Replacing residues in a minibinder against a TlpA family reductase

The target is a TlpA family protein disulfide reductase from Amphibacillus, or possibly one domain of it.

Target sequence: MINLELYTPLPELHGATKWVNGKVTKKQLIANKKLTFIHFWSASSRLSLDNLPIIDRFHQSFNELMTVIAVHMPQTEKDLDLKVVCELIKSYQLSYPVYLDHQHYLTTLFENQYVPSYYLFNLEGNLSHVQLGSGGMKMLQKQVQTLINK

Starting binder sequence: SDIDFDDEDEEELPLSLQLVKQRMRKLAKEKGLSEEEIEVLKKLFREAKKNQSVLFKVNYFLINYNPEKAMEKLKAFLKEIEEEQ

Computed backbone of the complex, before any changes:
Amino acid sequence: MINLELYTPLPELHGATKWVNGKVTKKQLIANKKLTFIHFWSASSRLSLDNLPIIDRFHQSFNELMTVIAVHMPQTEKDLDLKVVCELIKSYQLSYPVYLDHQHYLTTLFENQYVPSYYLFNLEGNLSHVQLGSGGMKMLQKQVQTLINK
Amino acid sequence: SDIDFDDEDEEELPLSLQLVKQRMRKLAKEKGLSEEEIEVLKKLFREAKKNQSVLFKVNYFLINYNPEKAMEKLKAFLKEIEEEQ
């Protein structure tokens, strides 16, 4: 069993139902010498949708130093509708890779119970920060800045 | 035919539990399970409904191992759960 405790290595990103905005591999993420920022969201979670513009600002601000990956975690059968999910990706103008986790492969691997959630991996590809829920986005930004300044 | 989990209304289950149920049925079809092994799956499903940590471990075994190894891991995990109770 993989346990995503702090310092856990970035797992392989296999098992996507579909990738939107391109596919990325663990090998590429490690080779880029950037932070890896993975966030979980759901079409059925207003709180996660409301935070997407904030994540876009992180992506724009830290683009050269951090790779952002979104994981769509369906919570209900209605969330499995690819047309709806893809329309949301377009309407929120998500430009970074989106992993559709409609079989809960990454959900299971990360033991992710709720959305939104945020996982920050350092330059070595080890988990450095986990933040659950929609609040605390200023703290999340501070964690990103701290790892960038190391 | 299909494993009876004593849960007739699948639409009321969270998606995570629906996926566990689907994967357990797929395991039964792919490996062919004894009545004892089916009872292991039923017990683990009941535990997963009550405990999210159990749900994650059961799903992990079902996703990451071939049917023979998955069933071996599931049997051991149930024994571990029962010994803690």

Every structure here is a model of target and binder together, and every outcome is a prediction drawn from such models, not a measurement.

Problem: How is predicted binding affected by replacing L with Q at position 15, Y with I at 60 and I with T at 63? In the starting binder, L15 in helix 1 rests on target P74, Q75, T76 and L80. In helix 3, Y60 lies against target L109, and I63 against target Y105 and T108.

Solution: Very negatively. The model finds no reliable placement for this design, so the starting binder remains the incumbent, the best so far. Two hydrophobic side chains turn polar and an aromatic ring disappears, which probably weakens the grip of both helices, though no single replacement can be blamed.

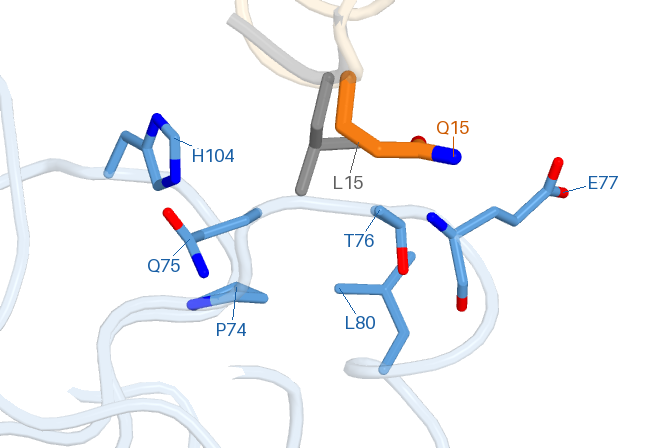
L to Q at position 15, laid onto the earlier pose near target P74, Q75, T76 and L80, with the old side chain gray, the new one orange and target residues blue. These views use one predicted model apiece and draw its polar contacts as dashes; the description keeps to bonds found in a majority of the models.

Problem: What would you expect from S to E at position 16? Binder S16, in helix 1, only grazes target H104.

Solution: Expect much weaker binding. The complex can no longer be modelled with confidence, and the incumbent stays. A longer, charged side chain may be hard to fit at this edge of the interface.

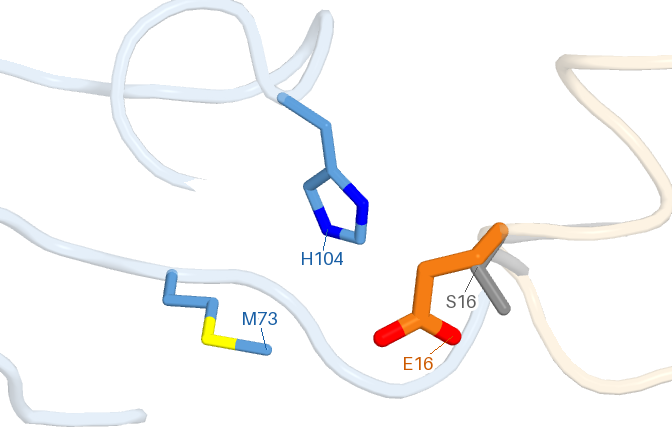
S to E at position 16, laid onto the earlier pose near target M73 and H104.

Problem: Evaluate the effect on affinity of Q to K at position 18. Binder Q18, in helix 1, makes faint contact with target E77.

Solution: Predicted affinity increases, and this design becomes the incumbent. K18 lies against target E77 and forms a salt bridge with it. The gain likely comes from offering the acidic side chain a positive partner in place of a neutral amide.

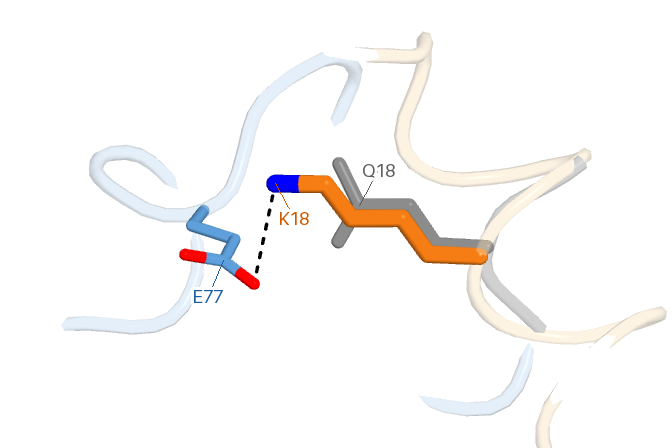
Q to K at position 18, with target E77.

Problem: How is predicted binding affected by S to H at position 16 together with I to L at 63? Binder S16 brushes target H104, and I63 sits against target Y105 and T108.

Solution: Negatively, so neither is kept. H16 still only brushes H104, and L63 keeps the same partners as isoleucine. The contacts do not show which replacement is responsible.

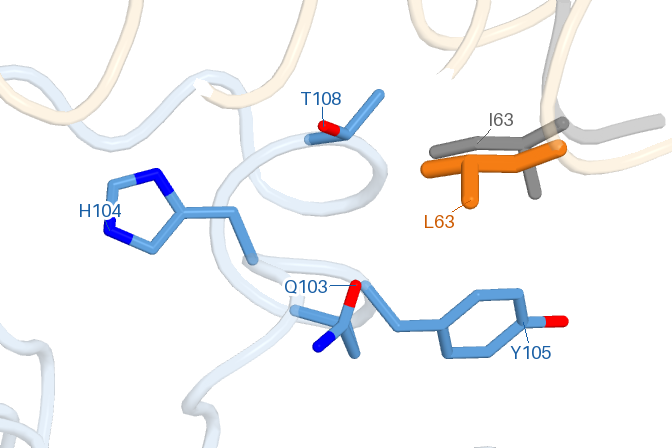
I to L at position 63, with target Q103, H104, Y105 and T108.

Problem: What would you expect from S to H at position 16 with K to L at 73? Binder S16 is at the fringe of target H104, while K73, in helix 4, has no lasting contact with the target.

Solution: Expect weaker binding, likely, and the incumbent stands. L73 also stays clear of the target, and H16 gains nothing on H104. Suspicion falls on the histidine, which the previous design shares.

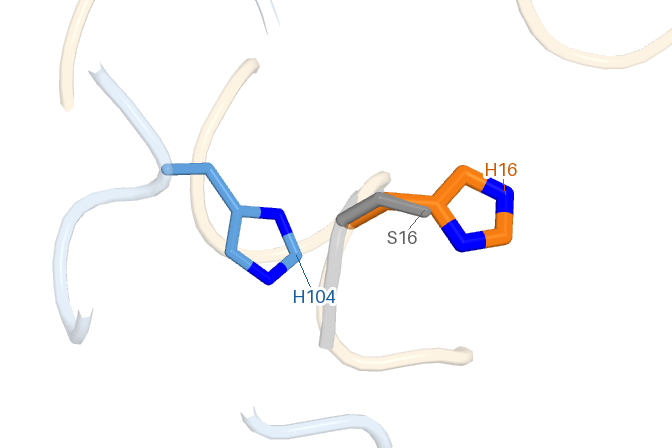
S to H at position 16, with target H104.

Problem: Evaluate S to H at position 16 alone, again replacing the serine that grazes target H104.

Solution: Predicted affinity decreases, and S16 stays. Histidine is enough to cause a loss, so the previous two results need not reflect on L63 or L73. Its contact with H104 remains slight. Taken with the glutamate result, this suggests that the position prefers a small side chain.

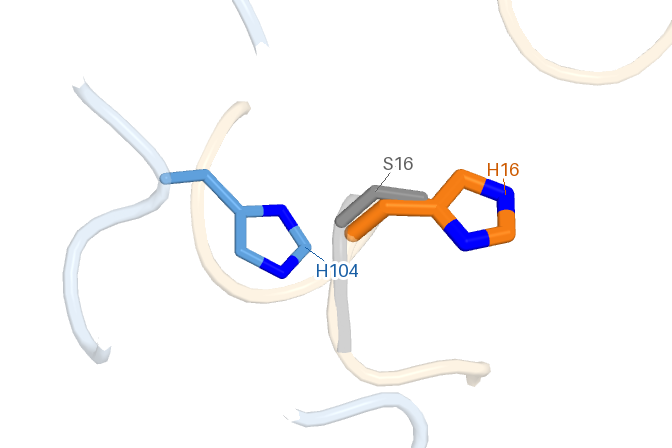
S to H at position 16 as the sole replacement, with target H104.

Problem: How is predicted binding affected by P to N at position 14, K to R at 18 and F to Y at 56? Binder P14 is a loop residue with no regular target contact, and K18 pairs with target E77. F56, in helix 3, nestles among target I2, T108, E111, N112 and Q113.

Solution: Very negatively. No dependable pose emerges, and all three are dropped. Arginine keeps the charge and tyrosine keeps the ring, but a new hydroxyl in a close-fitting site could be costly, as could a looser backbone just before helix 1. This design cannot separate those possibilities.

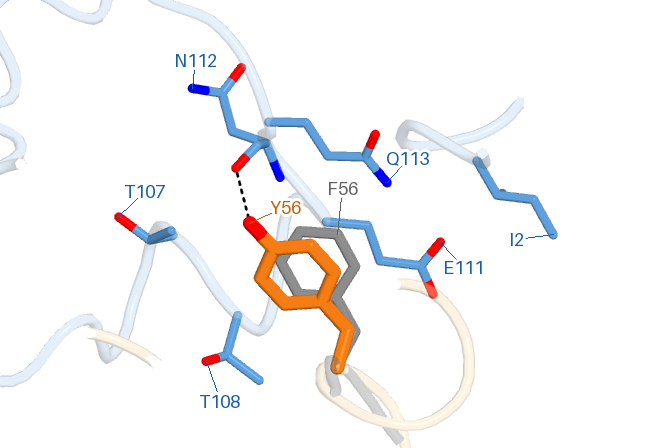
F to Y at position 56, with target I2, T108, E111, N112 and Q113.

Problem: What would you expect from K to I at position 21? Binder K21 is in helix 1 and has no consistent contact with the target.

Solution: Expect roughly unchanged binding, with the incumbent retained. I21 does not engage the target either, so its hydrophobic surface presumably has nothing there to cover.

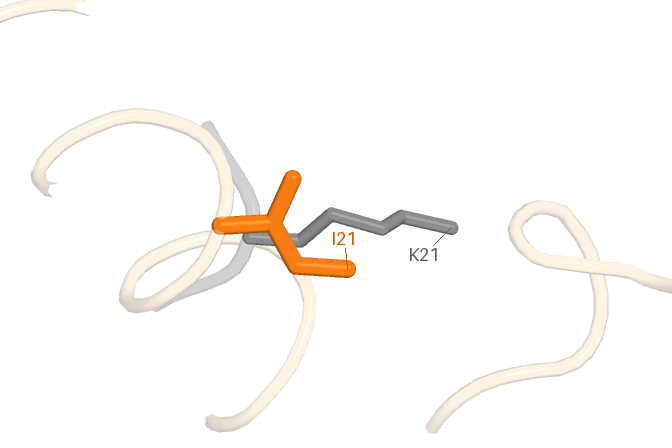
K to I at position 21, with no target residue close enough to be drawn.

Problem: Evaluate S to T at position 34, a binder loop position that lies away from the target.

Solution: There is no discernible effect on predicted affinity, and the replacement is not kept. T34 is also out of contact, and an extra methyl group there apparently matters little.

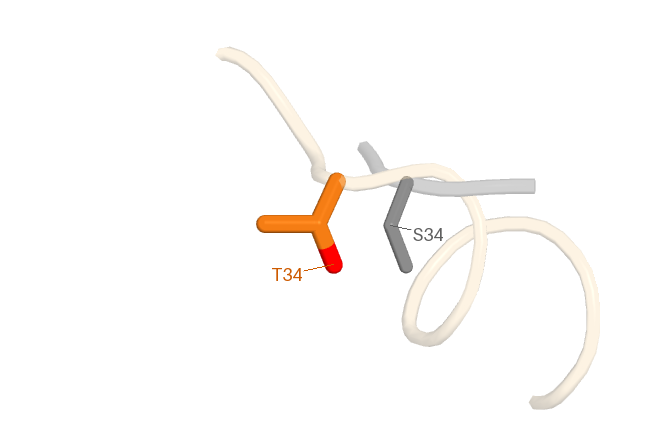
S to T at position 34, with no target residue near enough to show.

Problem: How is predicted binding affected by Q to R at position 52? Binder Q52, in helix 3, leans on target Q113.

Solution: Very negatively, so the incumbent holds. R52 still leans on Q113, and the contacts do not explain the loss. The bulky, charged tip of arginine may suit this spot poorly.

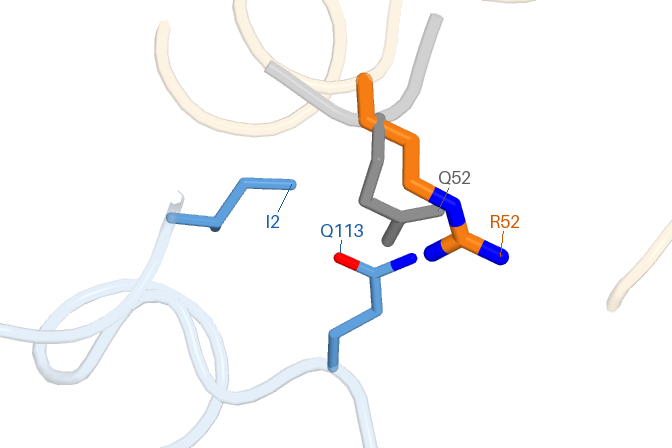
Q to R at position 52, with target I2 and Q113.

Problem: What would you expect from L to I at position 15 with F to Y at 56? Binder L15 covers target P74, Q75, T76 and L80, and F56 meets target I2, T108 and E111 through Q113.

Solution: Expect much weaker binding. The model cannot settle on a pose, and both are discarded. Isoleucine branches nearer the backbone than leucine and may fit the patch less well. Tyrosine at 56 has now appeared in two designs that lose the pose, which is suggestive, although it is alone in neither.

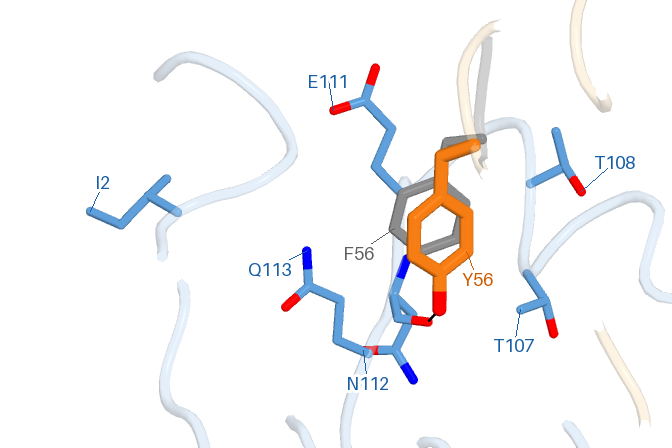
F to Y at position 56, with target I2, T107, T108, E111, N112 and Q113.

Problem: Evaluate L to G at position 15, R to K at 23 and Y to F at 60. Binder L15 rests on target P74 through T76 and L80. R23, in helix 1, hydrogen bonds to the backbone of target Q103, and Y60 touches target L109.

Solution: Predicted affinity falls sharply, no trustworthy pose remains, and nothing is carried forward. Glycine removes the whole leucine side chain and tends to destabilize helices, making it a plausible cause, but the two milder replacements may contribute.

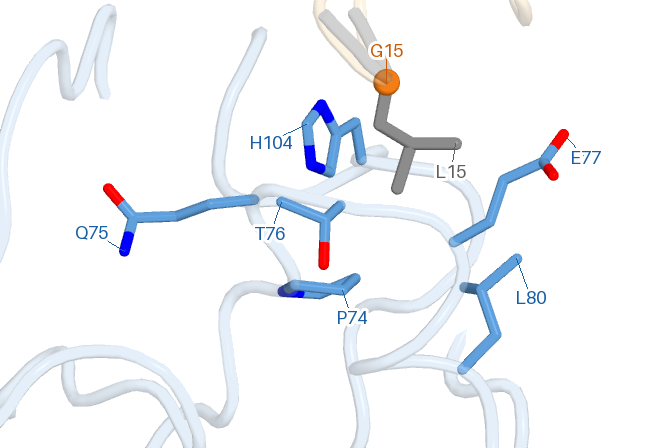
L to G at position 15, laid onto the earlier pose near target P74, Q75, T76 and L80.

Problem: How is predicted binding affected by N to M at position 59 and N to V at 64? In binder helix 3, N59 lies against target T108, while N64 has no stable target contact.

Solution: Very positively, and this design is the new incumbent. M59 lies against T108, and V64 lightly touches target L109. Exchanging polar amides for hydrophobic side chains probably suits the threonine methyl group and the neighbouring leucine, though the credit belongs to the pair. The hydrogen bond from binder R23 to target Q103 disappears, so it seems dispensable.

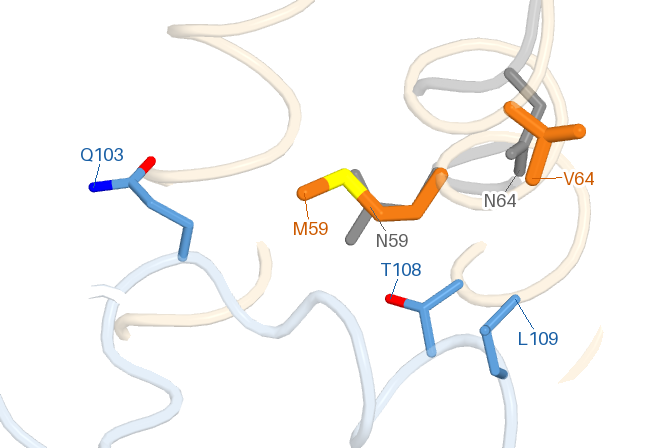
N to M at position 59 and N to V at 64, with target Q103, T108 and L109.

Problem: What would you expect from D to G at position 6, L to I at 19 and I to L at 63? Binder D6 is in a loop, out of contact. L19, in helix 1, sits on target Q103 and H104, and I63 on target Y105 and T108.

Solution: Expect weaker binding, likely, leaving the incumbent in place. G6 makes no regular contact, and I19 and L63 keep their predecessors' partners. A subtle change of shape could matter, but the contacts reveal no cause.

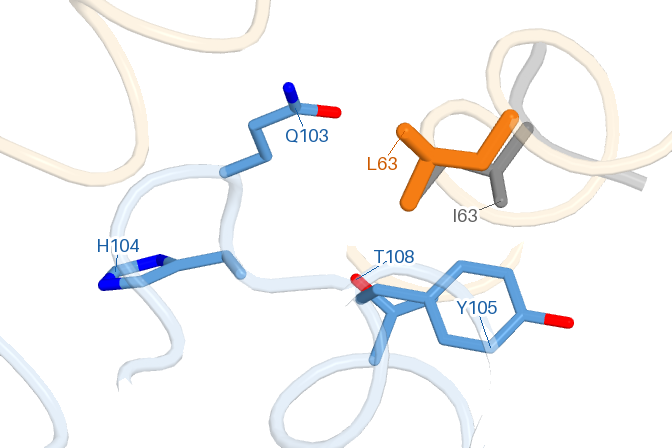
I to L at position 63, beside target Q103, H104, Y105 and T108.

Problem: Evaluate S to P at position 16, M to S at 59 and V to K at 64. Binder S16 grazes target H104, M59 presses on target T108, and V64 brushes target L109.

Solution: Predicted affinity decreases greatly, and the incumbent stays. P16 still grazes H104, but S59 scarcely reaches T108 and K64 leaves the target. Binder Q52 loses target Q113, and F56 loses target N112. Binder Y60 picks up T108 and the R23 hydrogen bond returns, without making up the difference. Lost hydrophobic contact is a likely cause, and proline may also strain helix 1.

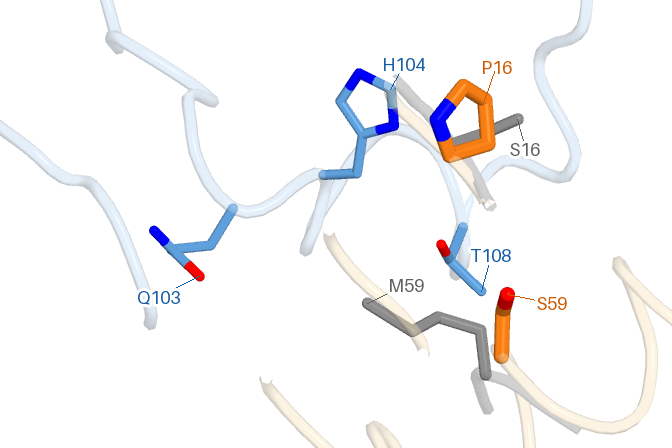
M to S at position 59 and S to P at 16, with target Q103, H104 and T108.

Problem: How is predicted binding affected by Q to M at position 52, S to K at 53 and I to L at 63, all in binder helix 3? Q52 meets target Q113, S53 has no persistent contact, and I63 meets target Y105 and T108.

Solution: Positively, and all three enter the incumbent. M52 and L63 keep the same partners, and K53 stays off the target. Uncharged, flexible methionine may lie comfortably along Q113, and all three new residues favor helices more than the old ones. None is isolated, and L63 also occurs in two weaker designs, so it cannot be credited on its own.

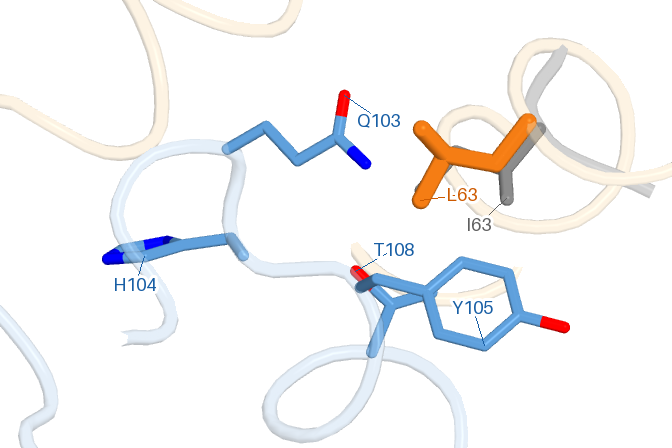
I to L at position 63, against target Y105 and T108, with Q103 and H104 nearby.

Problem: What would you expect from K to N at position 18, F to K at 56 and Y to L at 60? Binder K18 forms the salt bridge with target E77, F56 contacts target I2, T108, E111 and N112, and Y60 contacts target L109.

Solution: Expect much weaker binding, so none is adopted. N18 loses the salt bridge and hardly reaches E77. K56 only skims target T108, E111 and Q113, L60 shifts to T108, and binder M52 loses Q113. Giving up a charge pair and two aromatic rings probably loosens both helices, and a lysine near target E111 does not compensate.

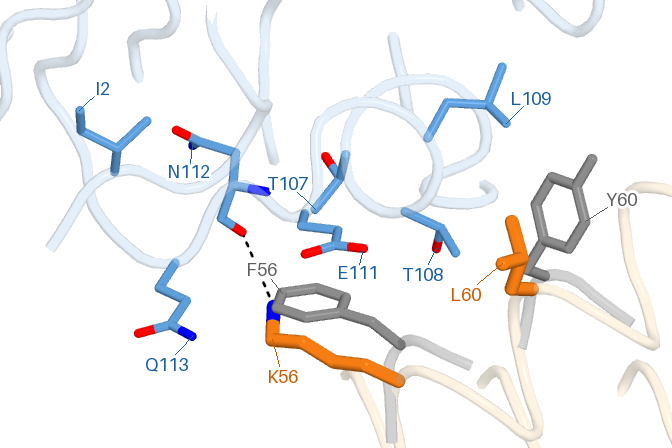
F to K at position 56 and Y to L at 60, with target I2, T108, L109, E111, N112 and Q113.

The best design overall is the last incumbent, which carries K18, M52, K53, M59, L63 and V64. It has a confidently modelled interface and is predicted to bind far better than the starting binder.

Final binder sequence: SDIDFDDEDEEELPLSLKLVKQRMRKLAKEKGLSEEEIEVLKKLFREAKKNMKVLFKVMYFLLVYNPEKAMEKLKAFLKEIEEEQ

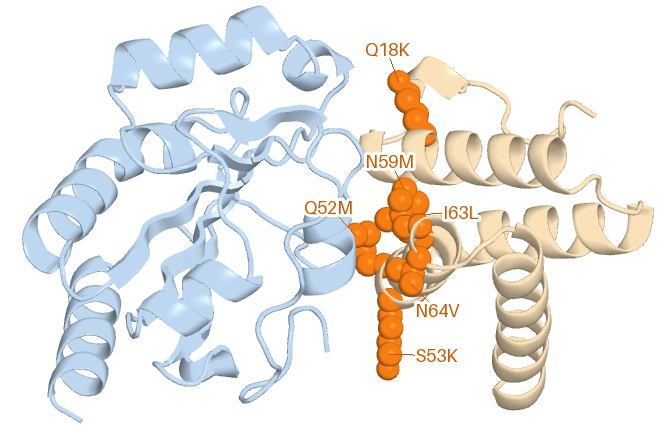
The whole final complex, with the target pale blue, the binder pale orange and side chains that differ from the start as orange spheres.

Against this target, the predictions favor a largely hydrophobic face on two helices, supported by a salt bridge. On binder helix 1, they favor leucine at 15 over target P74, Q75, T76 and L80, leucine at 19 against target Q103 and H104, lysine at 18 opposite target E77, and a small serine at 16. On helix 3, they favor phenylalanine at 56 among target I2, T108, E111 and N112, methionine at 59 on target T108, and tyrosine at 60 with valine at 64 near target L109. Leucine or isoleucine serves at 63 against target Y105 and T108, and an uncharged methionine or glutamine at 52 against target Q113.

The clearest things to avoid are glutamate or histidine at 16 and arginine at 52, each predicted to weaken binding by itself. Every design that alters L15, F56 or Y60 also fares far worse in the models, though always with other replacements present, so the predictions favor leaving those residues alone. The replacements at 21 and 34, off the interface, bring no predicted gain.